The target is the restriction system protein Mrr-like N-terminal domain-containing protein from a Poribacteria bacterium.

Target sequence: MNQARLPTKAQLEDKIIEVLLKNRLKNGRDAYMSGPNIGRKIGTYRQPYNTRASDPLSRIHYDILRRLKNEGRVEHSERIGWRLTETEYNGLTLNE

Starting minibinder sequence: NLQQLREDFEEEEEEEEAEEAEEANKPVTESDLIESAGSFISNISVFLKAPSPEEAEIYLRRVIRLGERLLRRIRRFLAQNA

Predicted complex (target, then binder):
Amino acid sequence: MNQARLPTKAQLEDKIIEVLLKNRLKNGRDAYMSGPNIGRKIGTYRQPYNTRASDPLSRIHYDILRRLKNEGRVEHSERIGWRLTETEYNGLTLNE
Amino acid sequence: NLQQLREDFEEEEEEEEAEEAEEANKPVTESDLIESAGSFISNISVFLKAPSPEEAEIYLRRVIRLGERLLRRIRRFLAQNA
């Protein structure tokens, strides 16, 4: 079985979706989460590696978020953050 | 803490500048302008609610940078439709 220390892109995507779902459930429909906070929640940020462009692993979640946005699954409000779209949220909660 | 807040905003600004550079190869839509203006307005609200002058300064710098980005998008939109 593959080890968790090398998460796949799909595993990171699932973590991002879960984090944003929990944020919406806890803080309401209008709640966003900032990109840096998402990185911390999914575990791609590491002290002291929390520097801008010097650690590509700490920035991988932005690539995933942009793809999810292009797919209509998340939305971005500049300098506020990210949240699930209503379509994605409904799909996650209506399918039990 | 103020240092975390500054670092987070610098990271977000860097990511948004990279996105803007990629967007230069794509048309600006009316929807893009509306979304950008909405973000600008939301950040003004955050600035007005800042709990200290030190945080207010940080939030105001964000608002100014977002305003400049909105203006660049408007100019690109107008140039496309000239």
């Amino acid at each position: 079985m593959n080890q968790a220390r090398l998460p796949t892109k799909a595993q990171l995507e699932d973590k991002i979706i879960e984090v944003l779902l929990k944020n919406r459930l806890k803080n309401g429909r209008d709640a966003y989460m900032s990109g840096p906070n998402i990185g911390r929640k999914i575990g791609t940020y590491r002290q002291p590696y929390n520097t801008r462009a010097s650690d590509p692993l700490s920035r991988i979640h932005y690539d995933i978020l942009r793809r999810l946005k292009n797919e209509g699954r998340v939305e971005h409000s500049e300098r506020i953050g990210w949240r699930l779209t209503e379509t994605e949220y409904n799909g996650l909660t209506l399918n039990e | 803490n103020l240092q975390q807040l500054r670092e987070d905003f610098e990271e977000e600004e860097e990511e948004e500048e990279a996105e803007e550079a990629e967007e230069a190869n794509k048309p600006v839509t009316e929807s893009d302008l509306i979304e950008s203006a909405g973000s600008f307005i939301s950040n003004i609200s955050v600035f007005l609610k800042a709990p200290s002058p030190e945080e207010a300064e940080i939030y105001l710098r964000r608002v100014i940078r977002l305003g400049e980005r909105l203006l660049r998008r408007i100019r690109r939109f107008l140039a496309q439709n000239a």

All structures and changes in binding described here are computed, and none has been checked by experiment.

## Mutant 1: E35L and N43Y

What do E35L and N43Y, both in the binder's second helix, do to the starting design?

Prediction: The mutant scores below the start. Binder Glu35 only grazes target His76, and Asn43 lightly touches target Glu78 and Arg79. With leucine and tyrosine in their places, the binder has no reliable pose, so the cause is unclear.

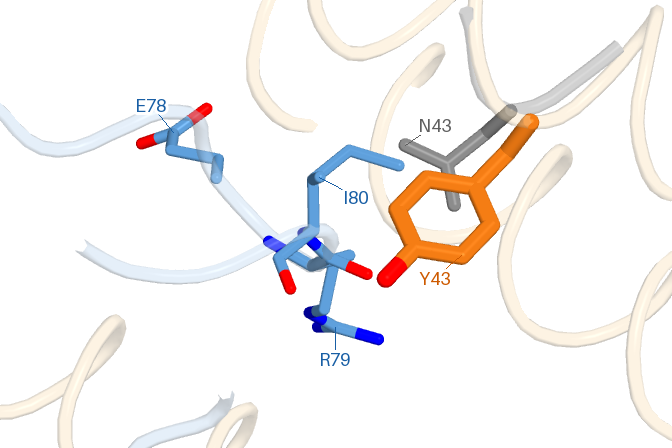
N43Y overlaid on the starting pose near target Glu78, Arg79 and Ile80, with the old side chain gray, the new one orange and target residues blue. Each close-up shows one of several predicted models, with close polar atoms joined by dashes; the text goes by what most predictions agree on, which may be fewer bonds.

## Mutant 2: D8R and E19K

How does the first helix respond to two charge reversals, D8R and E19K?

Prediction: The pair is inferior by the score, and its placement is uncertain. In the start, binder Asp8 rests against target Pro36 and forms a salt bridge with Arg40, while Glu19 just brushes target His76. An arginine facing Arg40 would plausibly turn attraction into repulsion.

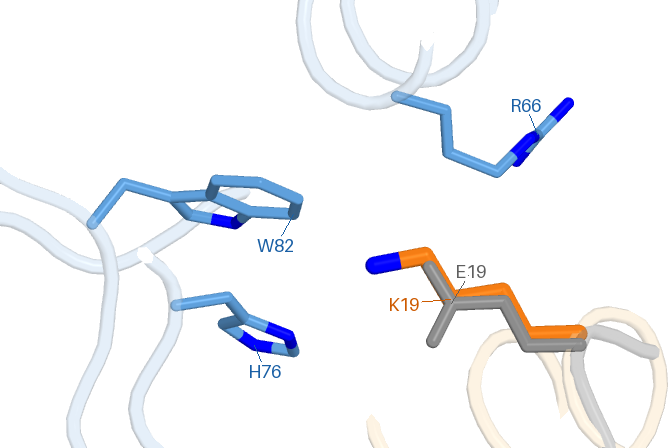
E19K overlaid on the starting pose, with target Arg66, His76 and Trp82.

## Mutant 3: D8L and R62K

What about D8L, together with R62K in the third helix?

Prediction: This mutant also scores below the start, without a dependable pose. Binder Arg62 has no lasting target contact at this stage. Leucine, like arginine, cannot replace Asp8's salt bridge to target Arg40, which may explain both results.

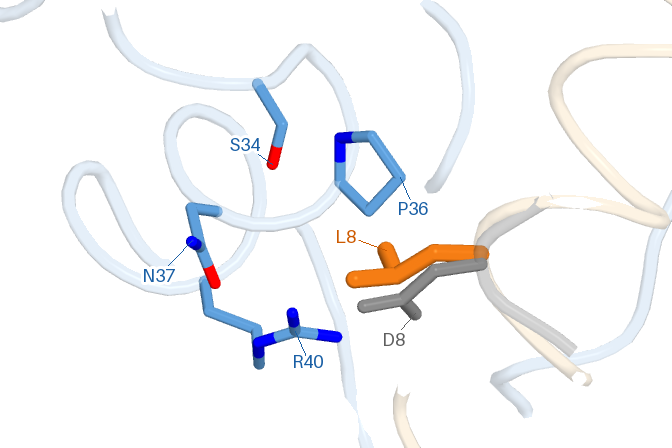
D8L overlaid on the starting pose, with target Ser34, Pro36, Asn37 and Arg40.

## Mutant 4: E15M and R73Y

What happens when E15M and R73Y replace two charged residues with neutral ones?

Prediction: The modelled interface deteriorates. Binder Glu15 lies against target Tyr62 and pairs with Arg66, while binder Arg73 pairs with target Glu78. The mutant cannot be placed with confidence, but neither replacement can form a salt bridge, a likely cost.

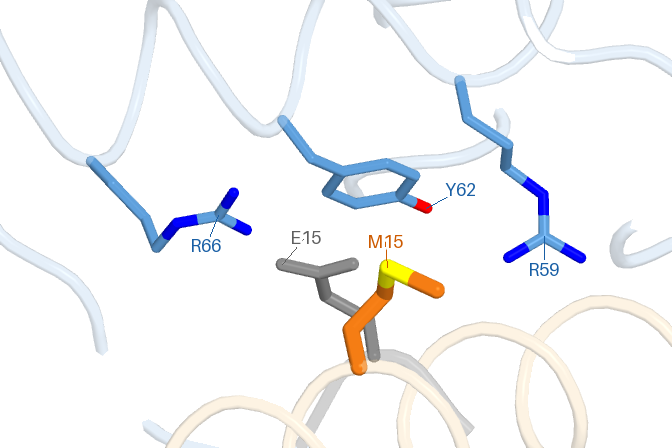
E15M overlaid on the starting pose, with target Arg59, Tyr62 and Arg66.

## Mutant 5: E13Q and R65F

Do E13Q in the first helix and R65F in the third make a difference?

Prediction: They score below the start, which remains the running best. Neither original residue touches the target consistently, and the mutant has no trustworthy pose, so contacts do not explain the result.

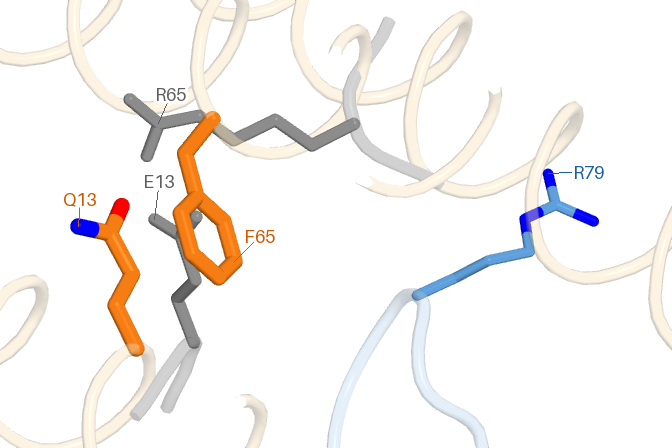
E13Q and R65F, shown with target Arg79.

## Mutant 6: F9E and E14A

What follows when F9E adds an acid to the first helix and E14A removes one?

Prediction: The modelled interface improves greatly, and this becomes the running best. Binder Phe9 had no stable target contact, whereas Glu9 forms a salt bridge with target Arg79. Ala14 gives up Glu14's bridge to target Arg59 and hardly reaches it.

Elsewhere, binder Glu12 packs against Arg79 and takes over from Glu11 in hydrogen bonding to target Tyr62, and Glu22 pairs with target Arg66. Engaging Arg79 is a plausible source of the gain, though the two mutations are not tested separately.

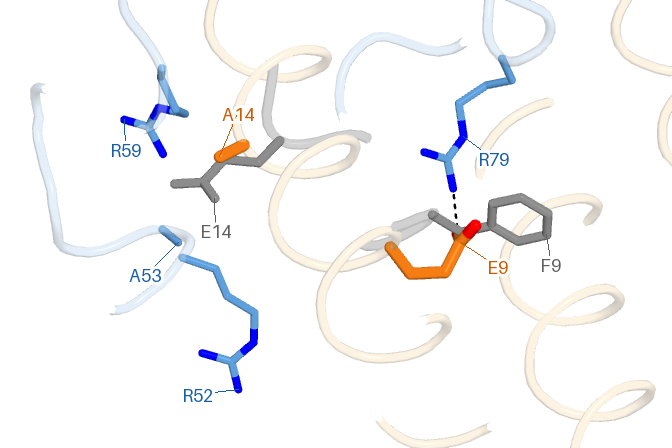
E14A and F9E, with target Arg52, Ala53, Arg59 and Arg79.

## Mutant 7: E11K and E16S

How does the new running best fare with E11K and E16S?

Prediction: The mutant is inferior by the score. Binder Glu11 sat against target Tyr45, Arg59 and Tyr62. Lys11 leaves Tyr62, reaches Ala53 and Ser58, and hydrogen bonds to the Thr51 backbone. Ser16 loses Glu16's salt bridge to target Arg79.

The pose shifts, and binder Glu9 and Glu12 also let go of Arg79. New contacts from Glu22 to target Arg66 and Asn70 apparently do not compensate.

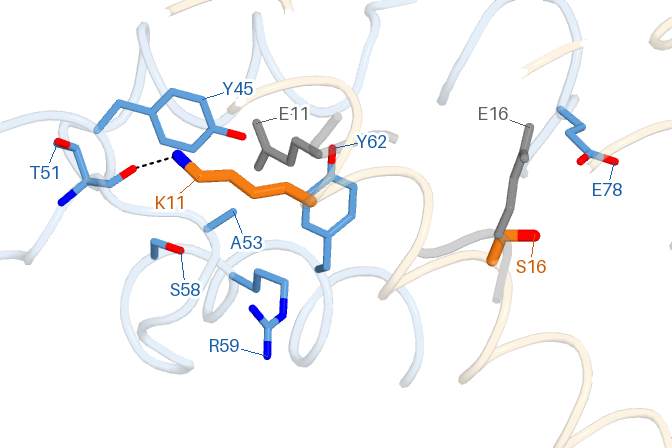
E11K and E16S, with target residues including Tyr45, Thr51, Arg59, Tyr62 and Glu78.

## Mutant 8: I41L and S42E

What is the effect of the second-helix neighbors I41L and S42E?

Prediction: The pair scores above the running best and replaces it. Binder position 41 makes no regular target contact either way. Ser42 scarcely reached target Ile80, but the longer Glu42 packs against it and hydrogen bonds to Ser77, which may help.

Binder Glu15 also gains a salt bridge to target Arg59, and Glu11 regains its bond to Tyr62. Glu19 and Glu22 lose their links to target His76 and Arg66.

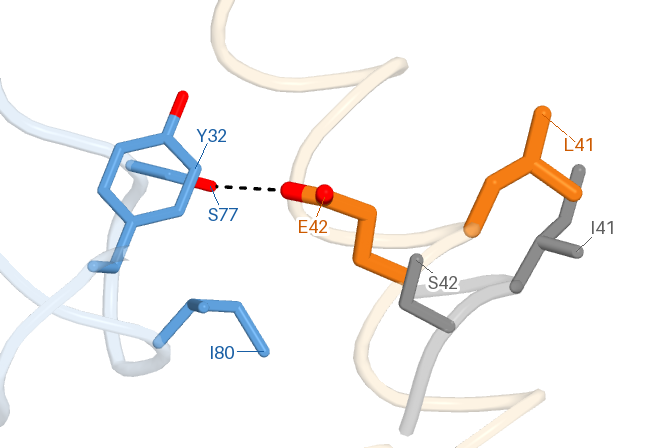
S42E and I41L, with target Tyr32, Ser77 and Ile80.

## Mutant 9: E13Q and E15M

What do E13Q and E15M do when combined on this design?

Prediction: The modelled interface deteriorates. Binder position 13 only skims target Arg79, before and after. Met15 packs against target Arg59 and Tyr62 but lacks Glu15's salt bridges to Arg59 and Arg66, and binder Glu11 loses its hold on Pro36 and its bond to Tyr62. Packing alone seems a poor substitute for charge here.

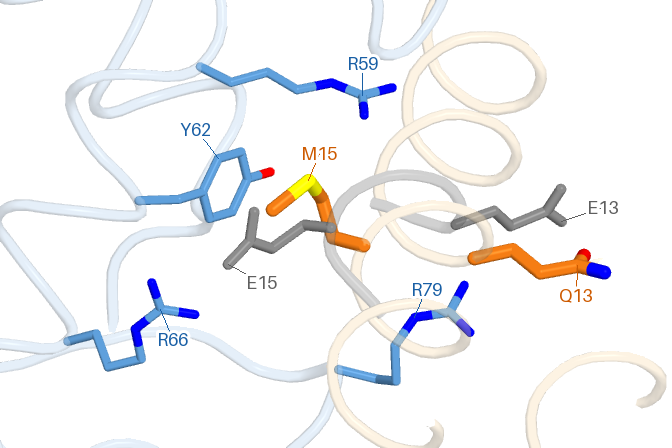
E15M and E13Q, with target Arg59, Tyr62, Arg66 and Arg79.

## Mutant 10: E12Q and S39A

How do two modest changes, E12Q and S39A, compare with the running best?

Prediction: They score below it. Gln12 keeps Glu12's packing against target Pro36 and Arg79 but loses all contact with Tyr62, including the hydrogen bond. Ala39 still touches target Glu78 but, unlike Ser39, not Ser77. Tyr62 may need a carboxylate, a stronger hydrogen bond acceptor than an amide.

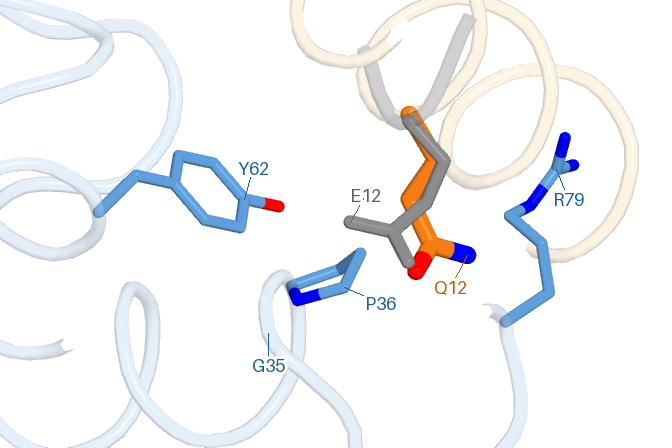
E12Q, with target Gly35, Pro36, Tyr62 and Arg79.

## Mutant 11: A18K and S39A

What if S39A is paired with A18K in the first helix?

Prediction: This combination is superior by the score and becomes the running best. Binder Ala18 made only glancing contact with target Arg59. Lys18 forms a salt bridge with target Asp63, despite lying near the positive Arg66. Ala39 again keeps only Glu78. Since S39A appears in both a loss and a gain, the new bridge is the likelier benefit.

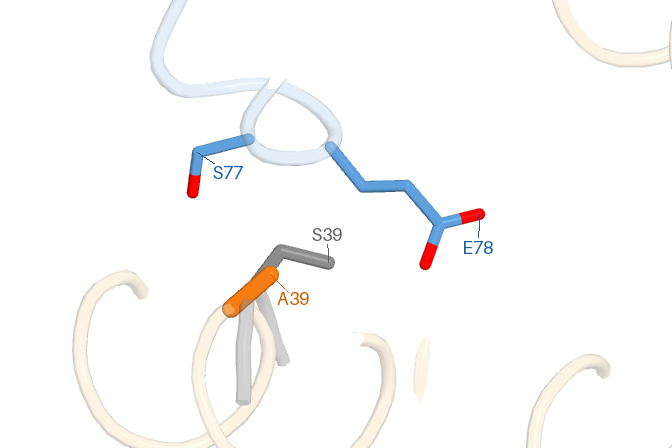
S39A, with target Ser77 and Glu78.

## Mutant 12: N43Y and R62Q

How does the design respond to N43Y alongside R62Q?

Prediction: It scores far below the running best, with no reliable pose. By now, binder Asn43 packs against target Ile80 and hydrogen bonds to the Glu78 backbone. Binder Arg62 lies along target Arg79 and bonds to its backbone despite their like charges. These backbone bonds probably depend on side chain length and shape, which both mutations alter.

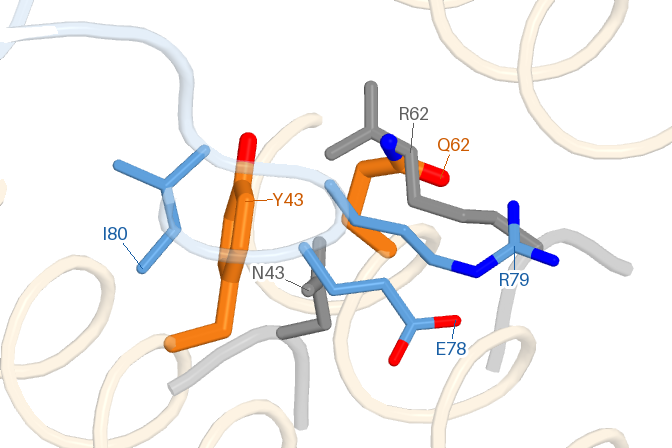
N43Y and R62Q, with target Glu78, Arg79 and Ile80.

## Mutant 13: E13W and E15T

What comes of a larger residue, E13W, and a smaller one, E15T?

Prediction: The modelled interface deteriorates sharply. Binder Trp13 packs against target Arg79, which Glu13 barely reached. Thr15 keeps only target Tyr62, dropping both of Glu15's salt bridges. Binder Lys18 also loses Asp63, and Glu11 its bond to Tyr62. The lost polar contacts appear to outweigh the added packing.

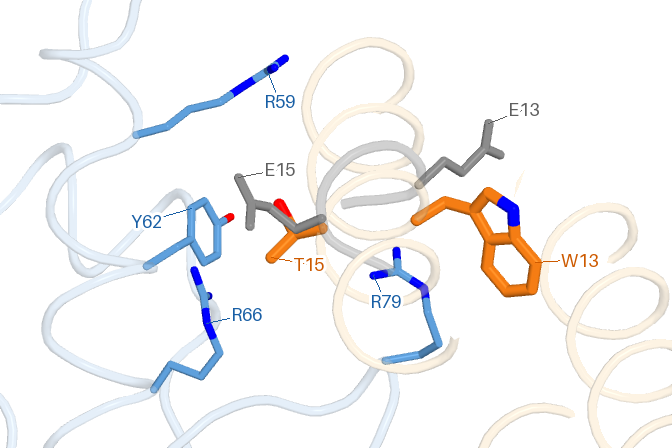
E15T and E13W, with target Arg59, Tyr62, Arg66 and Arg79.

## Mutant 14: Q4R and N43Q

Where do Q4R, early in the first helix, and N43Q leave the design?

Prediction: The mutant is far inferior by the score. Like Gln4, binder Arg4 packs against target Arg40. It adds a hydrogen bond to Asn37 but brings like charges together. Gln43, one carbon longer than Asn43, loses both Glu78 and Ile80.

Binder Arg62 picks up the Glu78 backbone and Glu42 touches Arg79, but Glu9 and Glu12 lose Arg79. Either repulsion or a poorer fit at position 43 could be responsible.

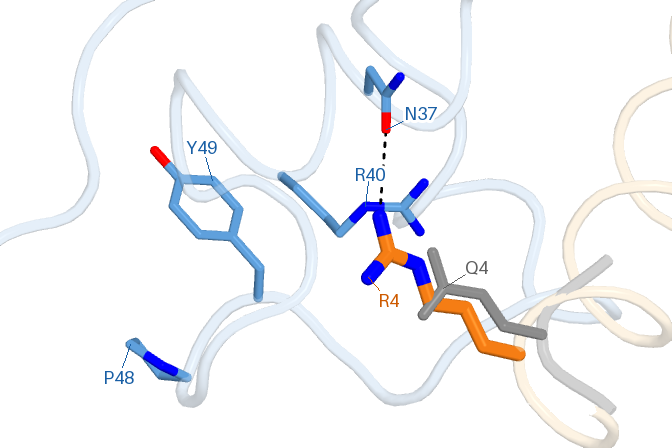
Q4R, with target Asn37, Arg40, Pro48 and Tyr49.

## Mutant 15: E15D and E16N

What happens when E15D and E16N shorten two adjacent side chains?

Prediction: The mutant scores below the running best. Binder Asp15 keeps target Tyr62 and the Arg66 salt bridge but no longer reaches Arg59. Asn16 packs against target Arg79 without Glu16's bridge, although binder Glu13 now forms one. Length, as well as charge, seems to matter at position 15.

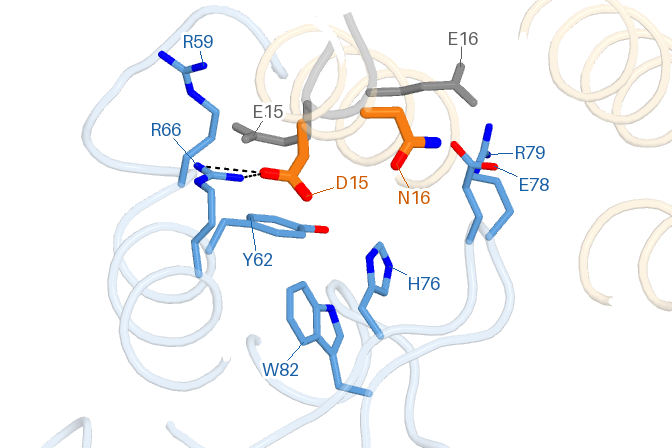
E15D and E16N, with target residues including Arg59, Tyr62, Arg66 and Arg79.

## Mutant 16: E12D and E13I

How do E12D and E13I, also in the first helix, affect the interface?

Prediction: The modelled interface deteriorates greatly, and the pose becomes uncertain. Binder Glu12 spanned target Pro36, Tyr62 and Arg79, while Glu13 only brushed Arg79. Aspartate may be too short for the Tyr62 hydrogen bond. Both new residues also favor helices less than glutamate does.

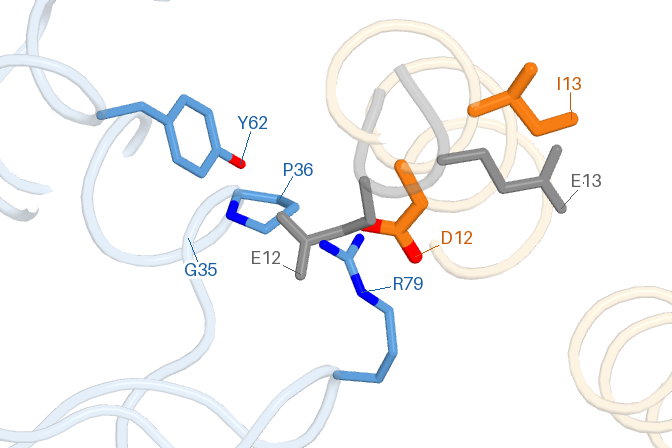
E12D and E13I, with target Gly35, Pro36, Tyr62 and Arg79.

## Mutant 17: E15K and E16V

What is the result of combining E15K with E16V?

Prediction: The pair scores far below the running best and cannot be confidently placed. Binder Lys15 would put a positive charge where Glu15 paired with target Arg59 and Arg66, and Val16 cannot replace Glu16's bridge to Arg79. Repulsion and lost attraction probably both contribute.

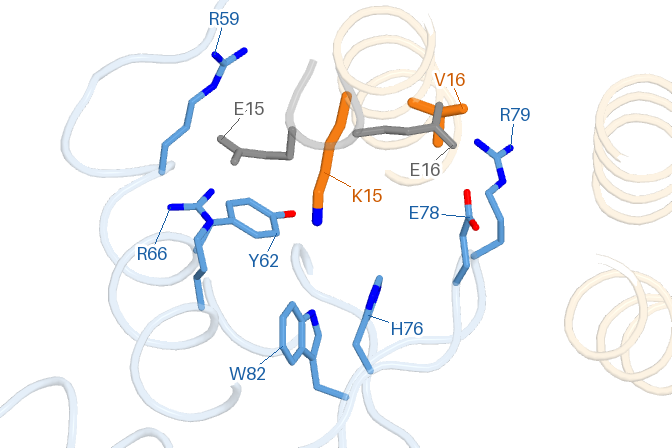
E15K and E16V, with target residues including Arg59, Tyr62, Arg66 and Arg79.

## What the target wants

The best design overall is mutant 11, carrying F9E, E14A, A18K, S39A, I41L and S42E. It scores far above the start, and its interface is predicted with confidence.

Final sequence: NLQQLREDEEEEEAEEEKEEAEEANKPVTESDLIESAGAFLENISVFLKAPSPEEAEIYLRRVIRLGERLLRRIRRFLAQNA

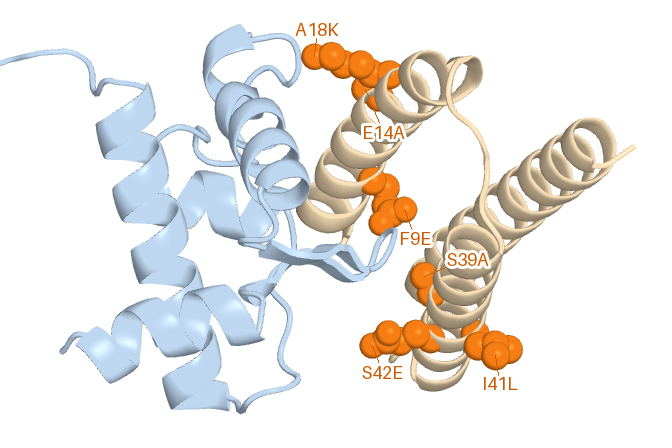
The final complex, with the target pale blue, the binder pale orange and side chains that differ from the start as orange spheres.

The predictions favor an acidic first helix facing the target's arginines: Asp8 for Arg40, Glu9 and Glu16 for Arg79, and Glu15 for both Arg59 and Arg66. Binder Glu11 and Glu12 pack against target Pro36 and hydrogen bond to Tyr62, with Glu11 also bonding to Tyr45.

Positive binder residues suit the target's acids, with Lys18 meeting Asp63, and Arg69 and Arg73 meeting Glu78. Around the target segment from Glu78 to Ile80, the model favors binder Asn43 and Arg62 for backbone hydrogen bonds, with Ala39, Glu42 and Leu66 providing packing.

Because mutations come in pairs, individual roles remain inferences. Still, the predictions argue against neutralizing or reversing the acids at binder positions 8, 11, 12, 15 and 16, shortening Glu12 or Glu15, and enlarging Asn43.